Antibody substitutions against a bacterial PIN domain-containing protein

The target is a bacterial PIN domain-containing protein: MKSYVIDTHALLWFLTKSESLSEKSRKILLQTQSNDIQILISTIVLSEIIYILNKKKIQIDINDFLNLISKSTTYRIVPFDLPVFKEMLNLPNHLEMHDRIIAATSIYYKSPLISKDRELHHLRDLKVVW

The starting Fv, with heavy (HC) and light (LC) chains each numbered sequentially: VH: QVQLVQSGAEVKKPGSSVKVSCKASGGTLSFLAIHWVRQAPGQGLEWMGGIVLSDGETDYNQRFKGRVTITADESTSTAYMELSSLRSEDTAVYYCARLGLISWKLGYVKYWGQGTLVTVSS VL: DIVMTQTPLSLSVTPGQPASISCRSSQSLVGYIFGGSVHWYLQKPGQSPQLLIYFASVRASGVPDRFSGSGSGTDFTLKISRVEAEDVGVYYCMQSSERPPTFGQGTKLEIK

Modelled complex:
């Protein structure tokens, strides 16, 4: 089973069925419905989603969301913990903090990152799909 | 604890309009969206449209486009559904609703109002 | 619009016996984060609908474990393992995978 790490905007765009999500990323994410892939969601992504939705004045029922993820066999919540933090130290300091953590998660779990962010596409140790 | 309270039953003549209110209370009222679903006697449920109270963004079922207008007053956490050019087949119970997961678009109805019977008769 | 077709339209069940309600969509329900965006409601006599199951298989808070849901693609099922008198009412499935969201025509459950 292939694993992918998802960044905050990609997850939000999938959750809201937004046209901003690329066709390639949508096709990858739909493979969760056939149990062909696993999507790794960092706890930092969860935090960012709440912040972004609050700023956009969109309510999220976080308890229902977490319950749905916990019942899933294809979505997995992964922590920003010490091993991921150590991996983050090897990434460029100029990266925005959340991007740096998410990229470190992708490297640590050896799983490509689903992200539109073009700065991340240029990192040598990071495989990014969009 | 989440509560949706609707205005009372109405009797209307064909060709007239009706405006039903829905006041939300309890739970988180930030970023509130209210949807409208109707149920004709002995029939199933039909989504009509919805509104985000904070910015007035609306979404309508095309079946009702041109006849339904959904508005809101954020300061009172109240949404309104106005249906114009009433016909006898518009006789139904009209429910307001809040969605779960994300309050706007493509979710499941988690909370329902008590319903408002609108009767259209000559 | 996606048509949701429920079968049967009516059930008469002896208390303690199982019940099963089917919901079929006119097209495959894919393209949402949690797959089967099909939800089940019970409307008890004289009441508003209430949520039983969301996203095909997840019980809403406070719903007894005798209710279960399953399905994917075009075919979805609600099961009640042992029907109780309080389960009387009309059951609706709803899809929220595509706009507009649409409901099945309902299944009336009665106790015989």
């Amino acid at each position: 089973m292939k694993s992918y790490v998802i960044d905050t905007h990609a997850l939000l765009w999938f959750l809201t069925k937004s046209e901003s999500l690329s066709e390639k990323s949508r096709k990858i994410l739909l493979q969760t419905q056939s149990n062909d892939i696993q999507i790794l969601i960092s706890t930092i992504v969860l935090s960012e989603i709440i912040y972004i939705l609050n700023k956009k004045k969109i309510q999220i029922d976080i308890n229902d969301f977490l319950n749905l993820i916990s019942k899933s066999t294809t979505y997995r919540i992964v922590p920003f913990d010490l091993p991921v933090f150590k991996e983050m130290l090897n990434l460029p300091n100029h990266l925005e903090m959340h991007d740096r953590i998410i990229a470190a998660t992708s490297i640590y779990y050896k799983s490509p990152l689903i992200s539109k962010d073009r700065e991340l596409h240029h990192l040598r140790d990071l495989k990014v799909v969009w | 604890q989440v509560q949706l309270v609707q205005s009372g039953a109405e009797v209307k003549k064909p060709g007239s309009s009706v405006k039903v209110s829905c006041k939300a209370s309890g739970g988180t009222l930030s970023f509130l969206a209210i949807h409208w679903v109707r149920q004709a006697p002995g029939q199933g449920l039909e989504w009509m449209g919805g509104i985000v109270l904070s910015d007035g963004e609306t979404d309508y079922n095309q079946r009702f486009k041109g006849r339904v207008t959904i508005t809101a007053d954020e300061s009172t956490s109240t949404a309104y559904m106005e249906l114009s050019s009433l016909r006898s087949e518009d006789t139904a119970v009209y429910y307001c609703a809040r969605l779960g997961l994300i309050s706007w678009k493509l979710g499941y109805v988690k909370y329902w109002g008590q319903g408002t019977l609108v009767t259209v008769s000559s | 619009d996606i048509v949701m077709t429920q079968t049967p339209l009516s059930l008469s069940v002896t208390p303690g016996q199982p019940a099963s309600i089917s919901c079929r969509s006119s097209q495959s329900l894919v393209g949402y984060i949690f797959g089967g965006s099909v939800h089940w409601y019970l409307q008890k006599p004289g009441q508003s609908p209430q949520l039983l199951i969301y996203f095909a298989s997840v019980r809403a808070s406070g719903v007894p474990d005798r209710f279960s849901g399953s399905g994917s693609g075009t075919d979805f099922t609600l099961k009640i393992s042992r029907v109780e008198a309080e389960d009387v009412g009309v059951y609706y499935c709803m899809q929220s995978s595509e706009r507009p969201p649409t409901f099945g025509q309902g299944t009336k459950l009665e106790i015989k």

All structures and binding effects here are computational estimates that experiments would have to confirm.

HC Ser103 hydrogen-bonds to target Gln59, LC Phe34 nestles among target Phe65, Leu68, Ile69 and Tyr75, and LC Phe55 rests on that same leucine. How does HC S103Y/LC F34Y/LC F55V compare with its parent, the starting design?

Result: The mutant severely underperforms in silico and is set aside. It has no reliable bound structure, and no single substitution can be blamed.

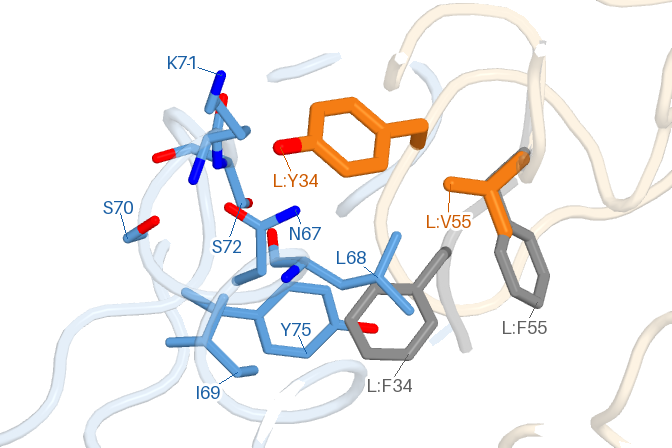
LC F34Y/F55V overlaid on the parent's pose near target Leu68 and Tyr75, with old side chains gray, new ones orange and target residues blue. Dashes in these pictures mark polar contacts in a single prediction; some don't hold up in repeat predictions, and the text doesn't count them.

In CDR-H3, HC Arg98 only grazes target Gln59. What does HC R98N do?

Result: Predicted binding is essentially unchanged, and the parent stays. Asparagine makes similarly faint contact, suggesting that the arginine contributes little in this parent.

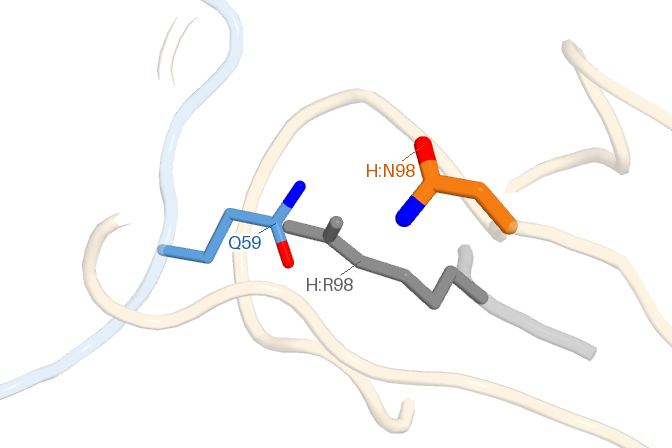
HC R98N beside target Gln59.

LC Gly35, in CDR-L1, just reaches target Gln33. What happens when LC G35H adds a side chain?

Result: The mutant is about as likely to bind, by the model, and is not kept. Histidine lies against target Gln33 and hydrogen-bonds to its backbone, yet these contacts bring no evident benefit.

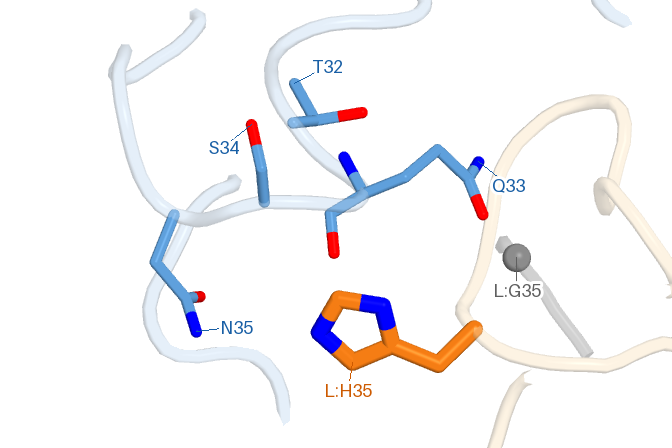
LC G35H with target Thr32 through Asn35.

HC Leu101 makes a backbone hydrogen bond with target Asp61 and contacts target Phe65 and Leu68. LC Gly31 skims target Leu30 and Gln33, while LC Val58 meets target Leu68 and Lys71. How does HC L101H/LC G31F/LC V58E fare?

Result: Predicted binding is greatly reduced, with no dependable pose, so the parent remains. Polar groups may suit the hydrophobic surface around target Leu68 poorly, though the added phenylalanine could also interfere.

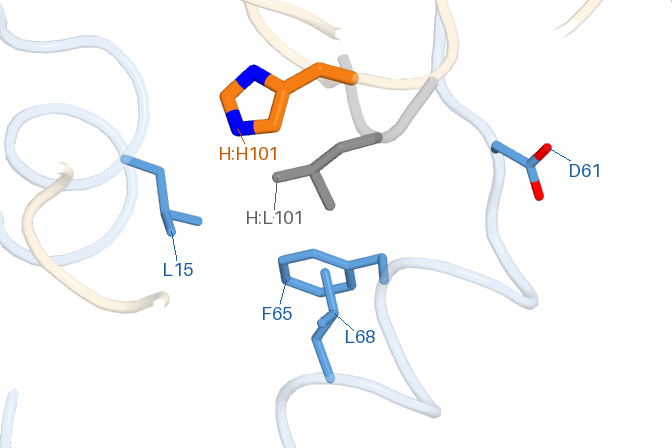
HC L101H among target Leu15, Asp61, Phe65 and Leu68.

HC L101K/HC Y108N/LC Y54F replaces that leucine again, along with tyrosines that hydrogen-bond to target Asp64. The framework residue LC Tyr54 also bonds to target Asn67 and touches target Leu68. What follows?

Result: By the model, this mutant is far less likely to bind, and it is dropped. Its placement is uncertain, but a charge against hydrophobic residues and the removal of hydrogen-bonding hydroxyls are both plausible costs.

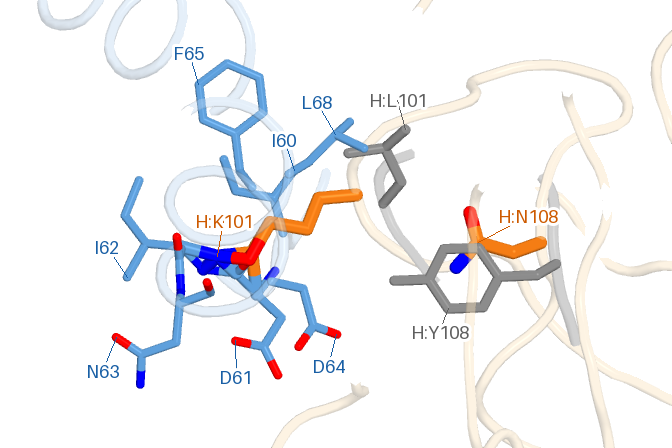
HC L101K/Y108N near target Asp61, Asp64 and Phe65.

HC Ser54 in CDR-H2 brushes target Lys57, LC Gly31 skims target Leu30 and Gln33, and LC Phe34 occupies the hydrophobic patch around target Phe65. What is the effect of HC S54M/LC G31V/LC F34R?

Result: The combination is expected to reduce affinity sharply and is not adopted. No trustworthy complex emerges. Arginine in a nonpolar site is a reasonable suspect, although its effect is not isolated.

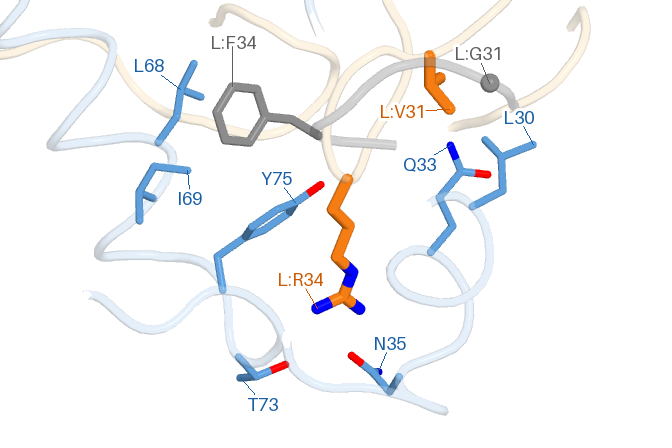
LC G31V/F34R with target Leu30, Leu68, Ile69 and Tyr75.

What about LC F34Y alone, which adds a hydroxyl to the CDR-L1 ring facing target Phe65, Leu68, Ile69 and Tyr75?

Result: Predicted binding is reduced, so phenylalanine stays. Tyrosine contacts target Leu68 and Ser72 and bonds to the leucine's backbone, but leaves the rest of the patch. LC Tyr32 loses its backbone bond to target Gln33, and LC Ile33 loses both its contact with target Phe14 and its backbone bond to target Tyr75. Accommodating the hydroxyl probably displaces the loop.

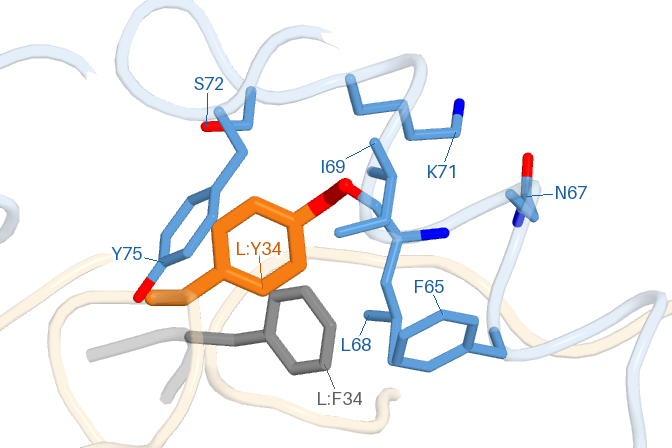
LC F34Y among target Phe65, Leu68, Ser72 and Tyr75.

HC Phe31, in CDR-H1, lies across target Asn54, Lys57, Ile58 and Gln59. How does HC F31T compare?

Result: It performs much like the parent in silico and is not retained. Threonine only brushes target Gln59, while HC Lys110 gains packing against target Asp61. The ring's contacts seem dispensable.

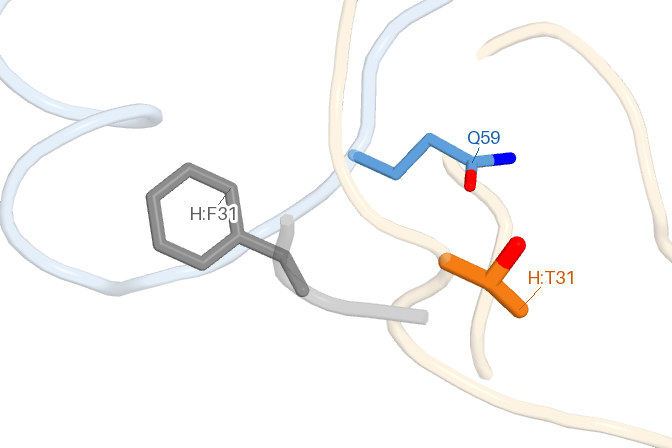
HC F31T near target Gln59, with the parent overlaid on the mutant's pose.

In CDR-H3, HC Ser103 sits against target Gln59 and hydrogen-bonds to its backbone. What does the bulkier HC S103W do?

Result: Predicted binding hardly changes, and serine stays. Tryptophan contacts target Thr16 instead. HC Ala33 gains a backbone bond to target Gln59, while HC Leu101 loses its bond to target Asp61, so gains and losses may cancel.

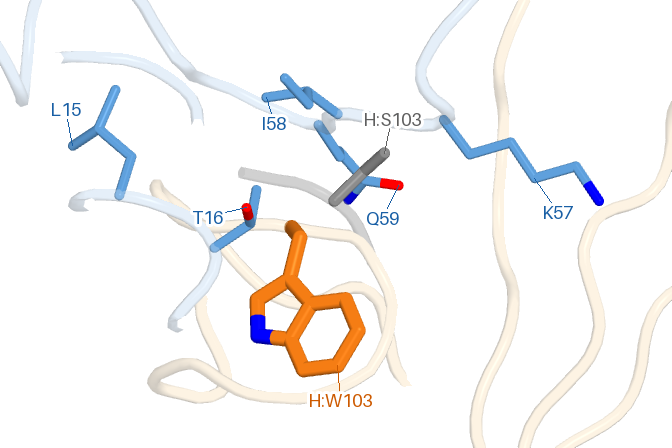
HC S103W near target Thr16 and Gln59, with the parent overlaid on the mutant's pose.

LC Ile33 fits against target Phe14, Leu15 and Tyr75, LC Phe34 fills the adjoining patch, and the LC Ser97 backbone bonds to target Lys17. How does LC I33S/F34Y/S97P perform?

Result: It underperforms heavily in silico, lacks a credible pose and is discarded. The drop exceeds that of LC F34Y alone, perhaps because serine gives up hydrophobic contact or proline distorts CDR-L3.

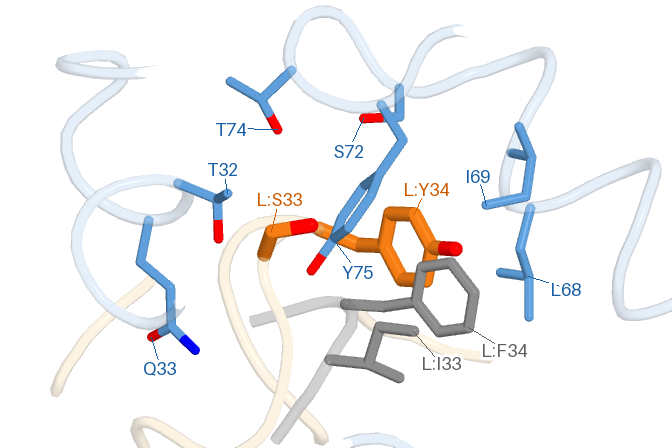
LC I33S/F34Y overlaid on the parent's pose near target Leu68, Ile69 and Tyr75.

HC F31V puts a small hydrophobic residue in place of the ring spanning target Asn54 and Lys57 through Gln59. What is the outcome?

Result: Expected affinity is about the same, and the parent stands. Valine grazes target Gln59, and HC Ser103 loses its backbone pairing with that residue. As with threonine, a large side chain appears unnecessary.

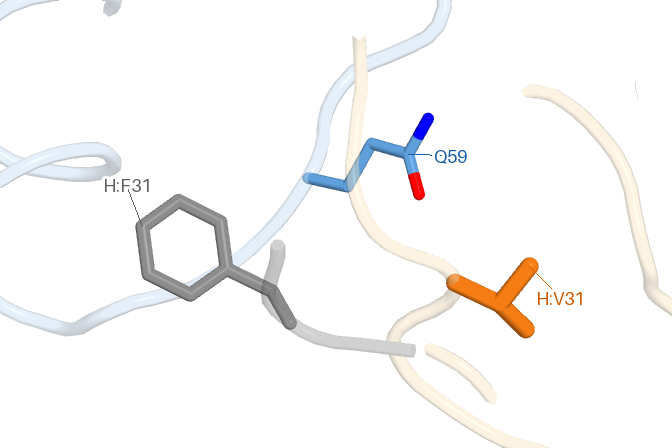
HC F31V beside target Gln59, with the parent overlaid on the mutant's pose.

LC Ala60, in CDR-L2, has no consistent contact with the target. What does LC A60Y do?

Result: Predicted binding is improved, and this mutant becomes the parent. Tyrosine only lightly meets target Asp64, but HC Arg98 gains a salt bridge to target Asp61 and HC Lys110 settles against the same aspartate. HC Phe31 loses contact with target Gln59. The benefit may be largely indirect, through better seating of the positive charges.

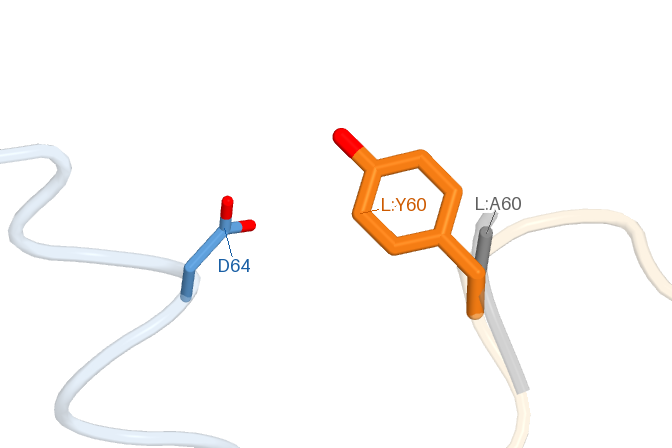
LC A60Y beside target Asp64.

HC Lys110, in CDR-H3, forms salt bridges with target Asp61 and Asp64. How does HC K110H compare with the new parent?

Result: The model makes it much less likely to bind, so lysine is kept. Histidine scarcely reaches either aspartate, probably because it is shorter and mostly uncharged.

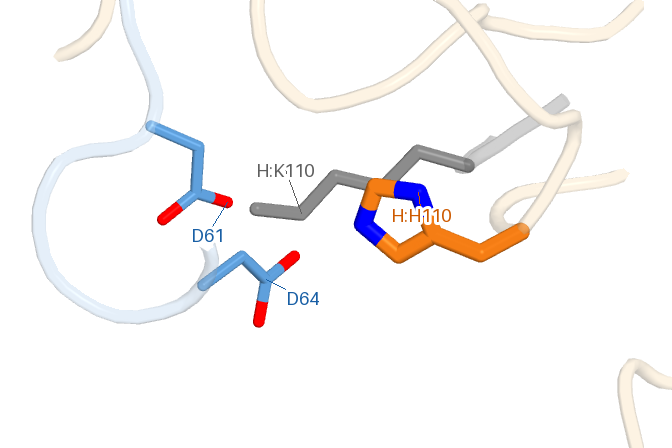
HC K110H with target Asp61 and Asp64.

HC Leu29 contacts target Gln59, LC Ile33 lies against target Phe14, Leu15 and Tyr75, and LC Tyr60 skims target Asp64. What comes of HC L29H/LC I33D/LC Y60K?

Result: Predicted binding falls steeply, and the parent is retained. None of the new residues holds a stable contact, HC Arg98 and HC Leu101 lose their bonds to target Asp61, and the leucine also leaves target Asp64. Aspartate in a hydrophobic site is a likely contributor, though the effects cannot be separated.

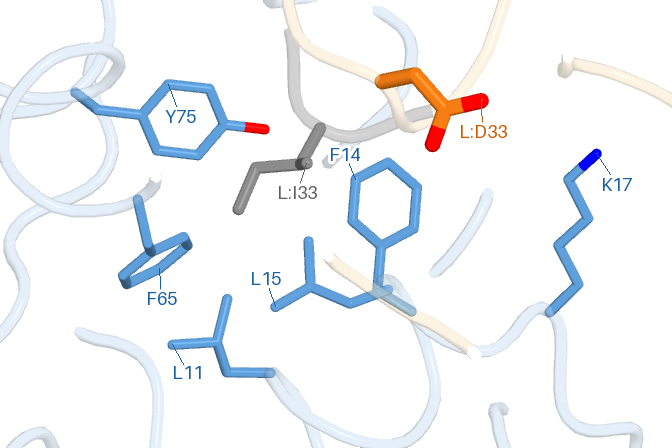
LC I33D among target Phe14, Leu15 and Tyr75.

HC Trp104, in CDR-H3, makes no lasting target contact. What is the effect of HC W104N?

Result: The substitution is expected to enhance affinity and is carried forward. Asparagine rests against target Ile58, HC Ser103 gains packing and a hydrogen bond with target Gln59, and HC Lys105 bonds to the target Thr16 backbone. A smaller residue may let the loop sit closer.

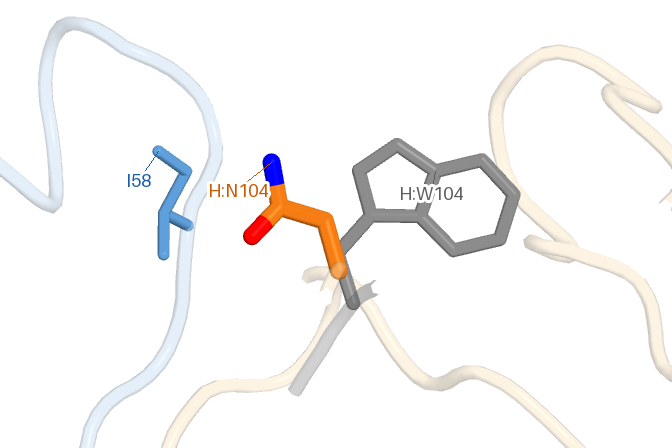
HC W104N beside target Ile58.

HC Glu57 has no persistent target contact, HC Leu99 grazes target Asp61, and LC Ser97 now only brushes target Lys17. How does HC E57T/HC L99M/LC S97L fare?

Result: It outperforms the parent in silico and replaces it. The substituted positions engage the target no more than before. LC Val30 gains contact with target Gln33, while LC Tyr60 loses a hydrogen bond to target Asp64. These contacts neither explain the gain nor single out a substitution.

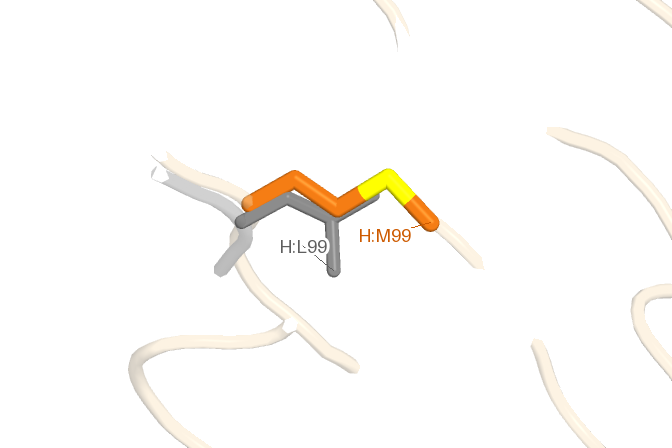
HC L99M, with no target residue near enough to be drawn.

The best design overall carries HC E57T/L99M/W104N and LC A60Y/S97L, and its predicted binding is greatly improved over the start: VH: QVQLVQSGAEVKKPGSSVKVSCKASGGTLSFLAIHWVRQAPGQGLEWMGGIVLSDGTTDYNQRFKGRVTITADESTSTAYMELSSLRSEDTAVYYCARMGLISNKLGYVKYWGQGTLVTVSS VL: DIVMTQTPLSLSVTPGQPASISCRSSQSLVGYIFGGSVHWYLQKPGQSPQLLIYFASVRYSGVPDRFSGSGSGTDFTLKISRVEAEDVGVYYCMQSLERPPTFGQGTKLEIK

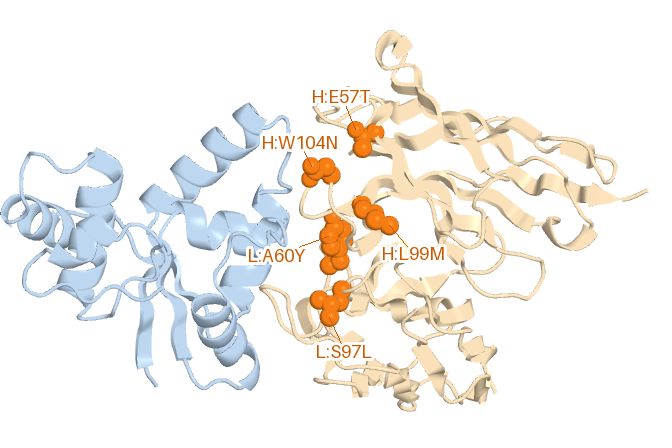
The final complex, with the target pale blue, the binder pale orange and side chains that differ from the start as orange spheres.

The predictions favor nonpolar side chains on the target's hydrophobic helical surface: LC Ile33 against target Phe14, Leu15 and Tyr75, LC Phe34 against target Phe65, Leu68 and Ile69, and HC Leu101, LC Phe55 and LC Val58 alongside. Even an added hydroxyl is disfavored at LC Phe34, while the case against charges on this surface rests on combined substitutions.

At target Asp61 and Asp64, the predictions favor long, positive side chains, especially HC Lys110, where histidine is a poor replacement. HC Arg98, HC Tyr108, LC Tyr54 and LC Tyr60 complete that network. Along target Ile58 to Asp61, they favor close CDR-H3 backbone contact, with asparagine preferred to tryptophan at HC position 104. HC position 31 tolerates smaller residues, and extra contacts at LC position 35 bring no predicted gain.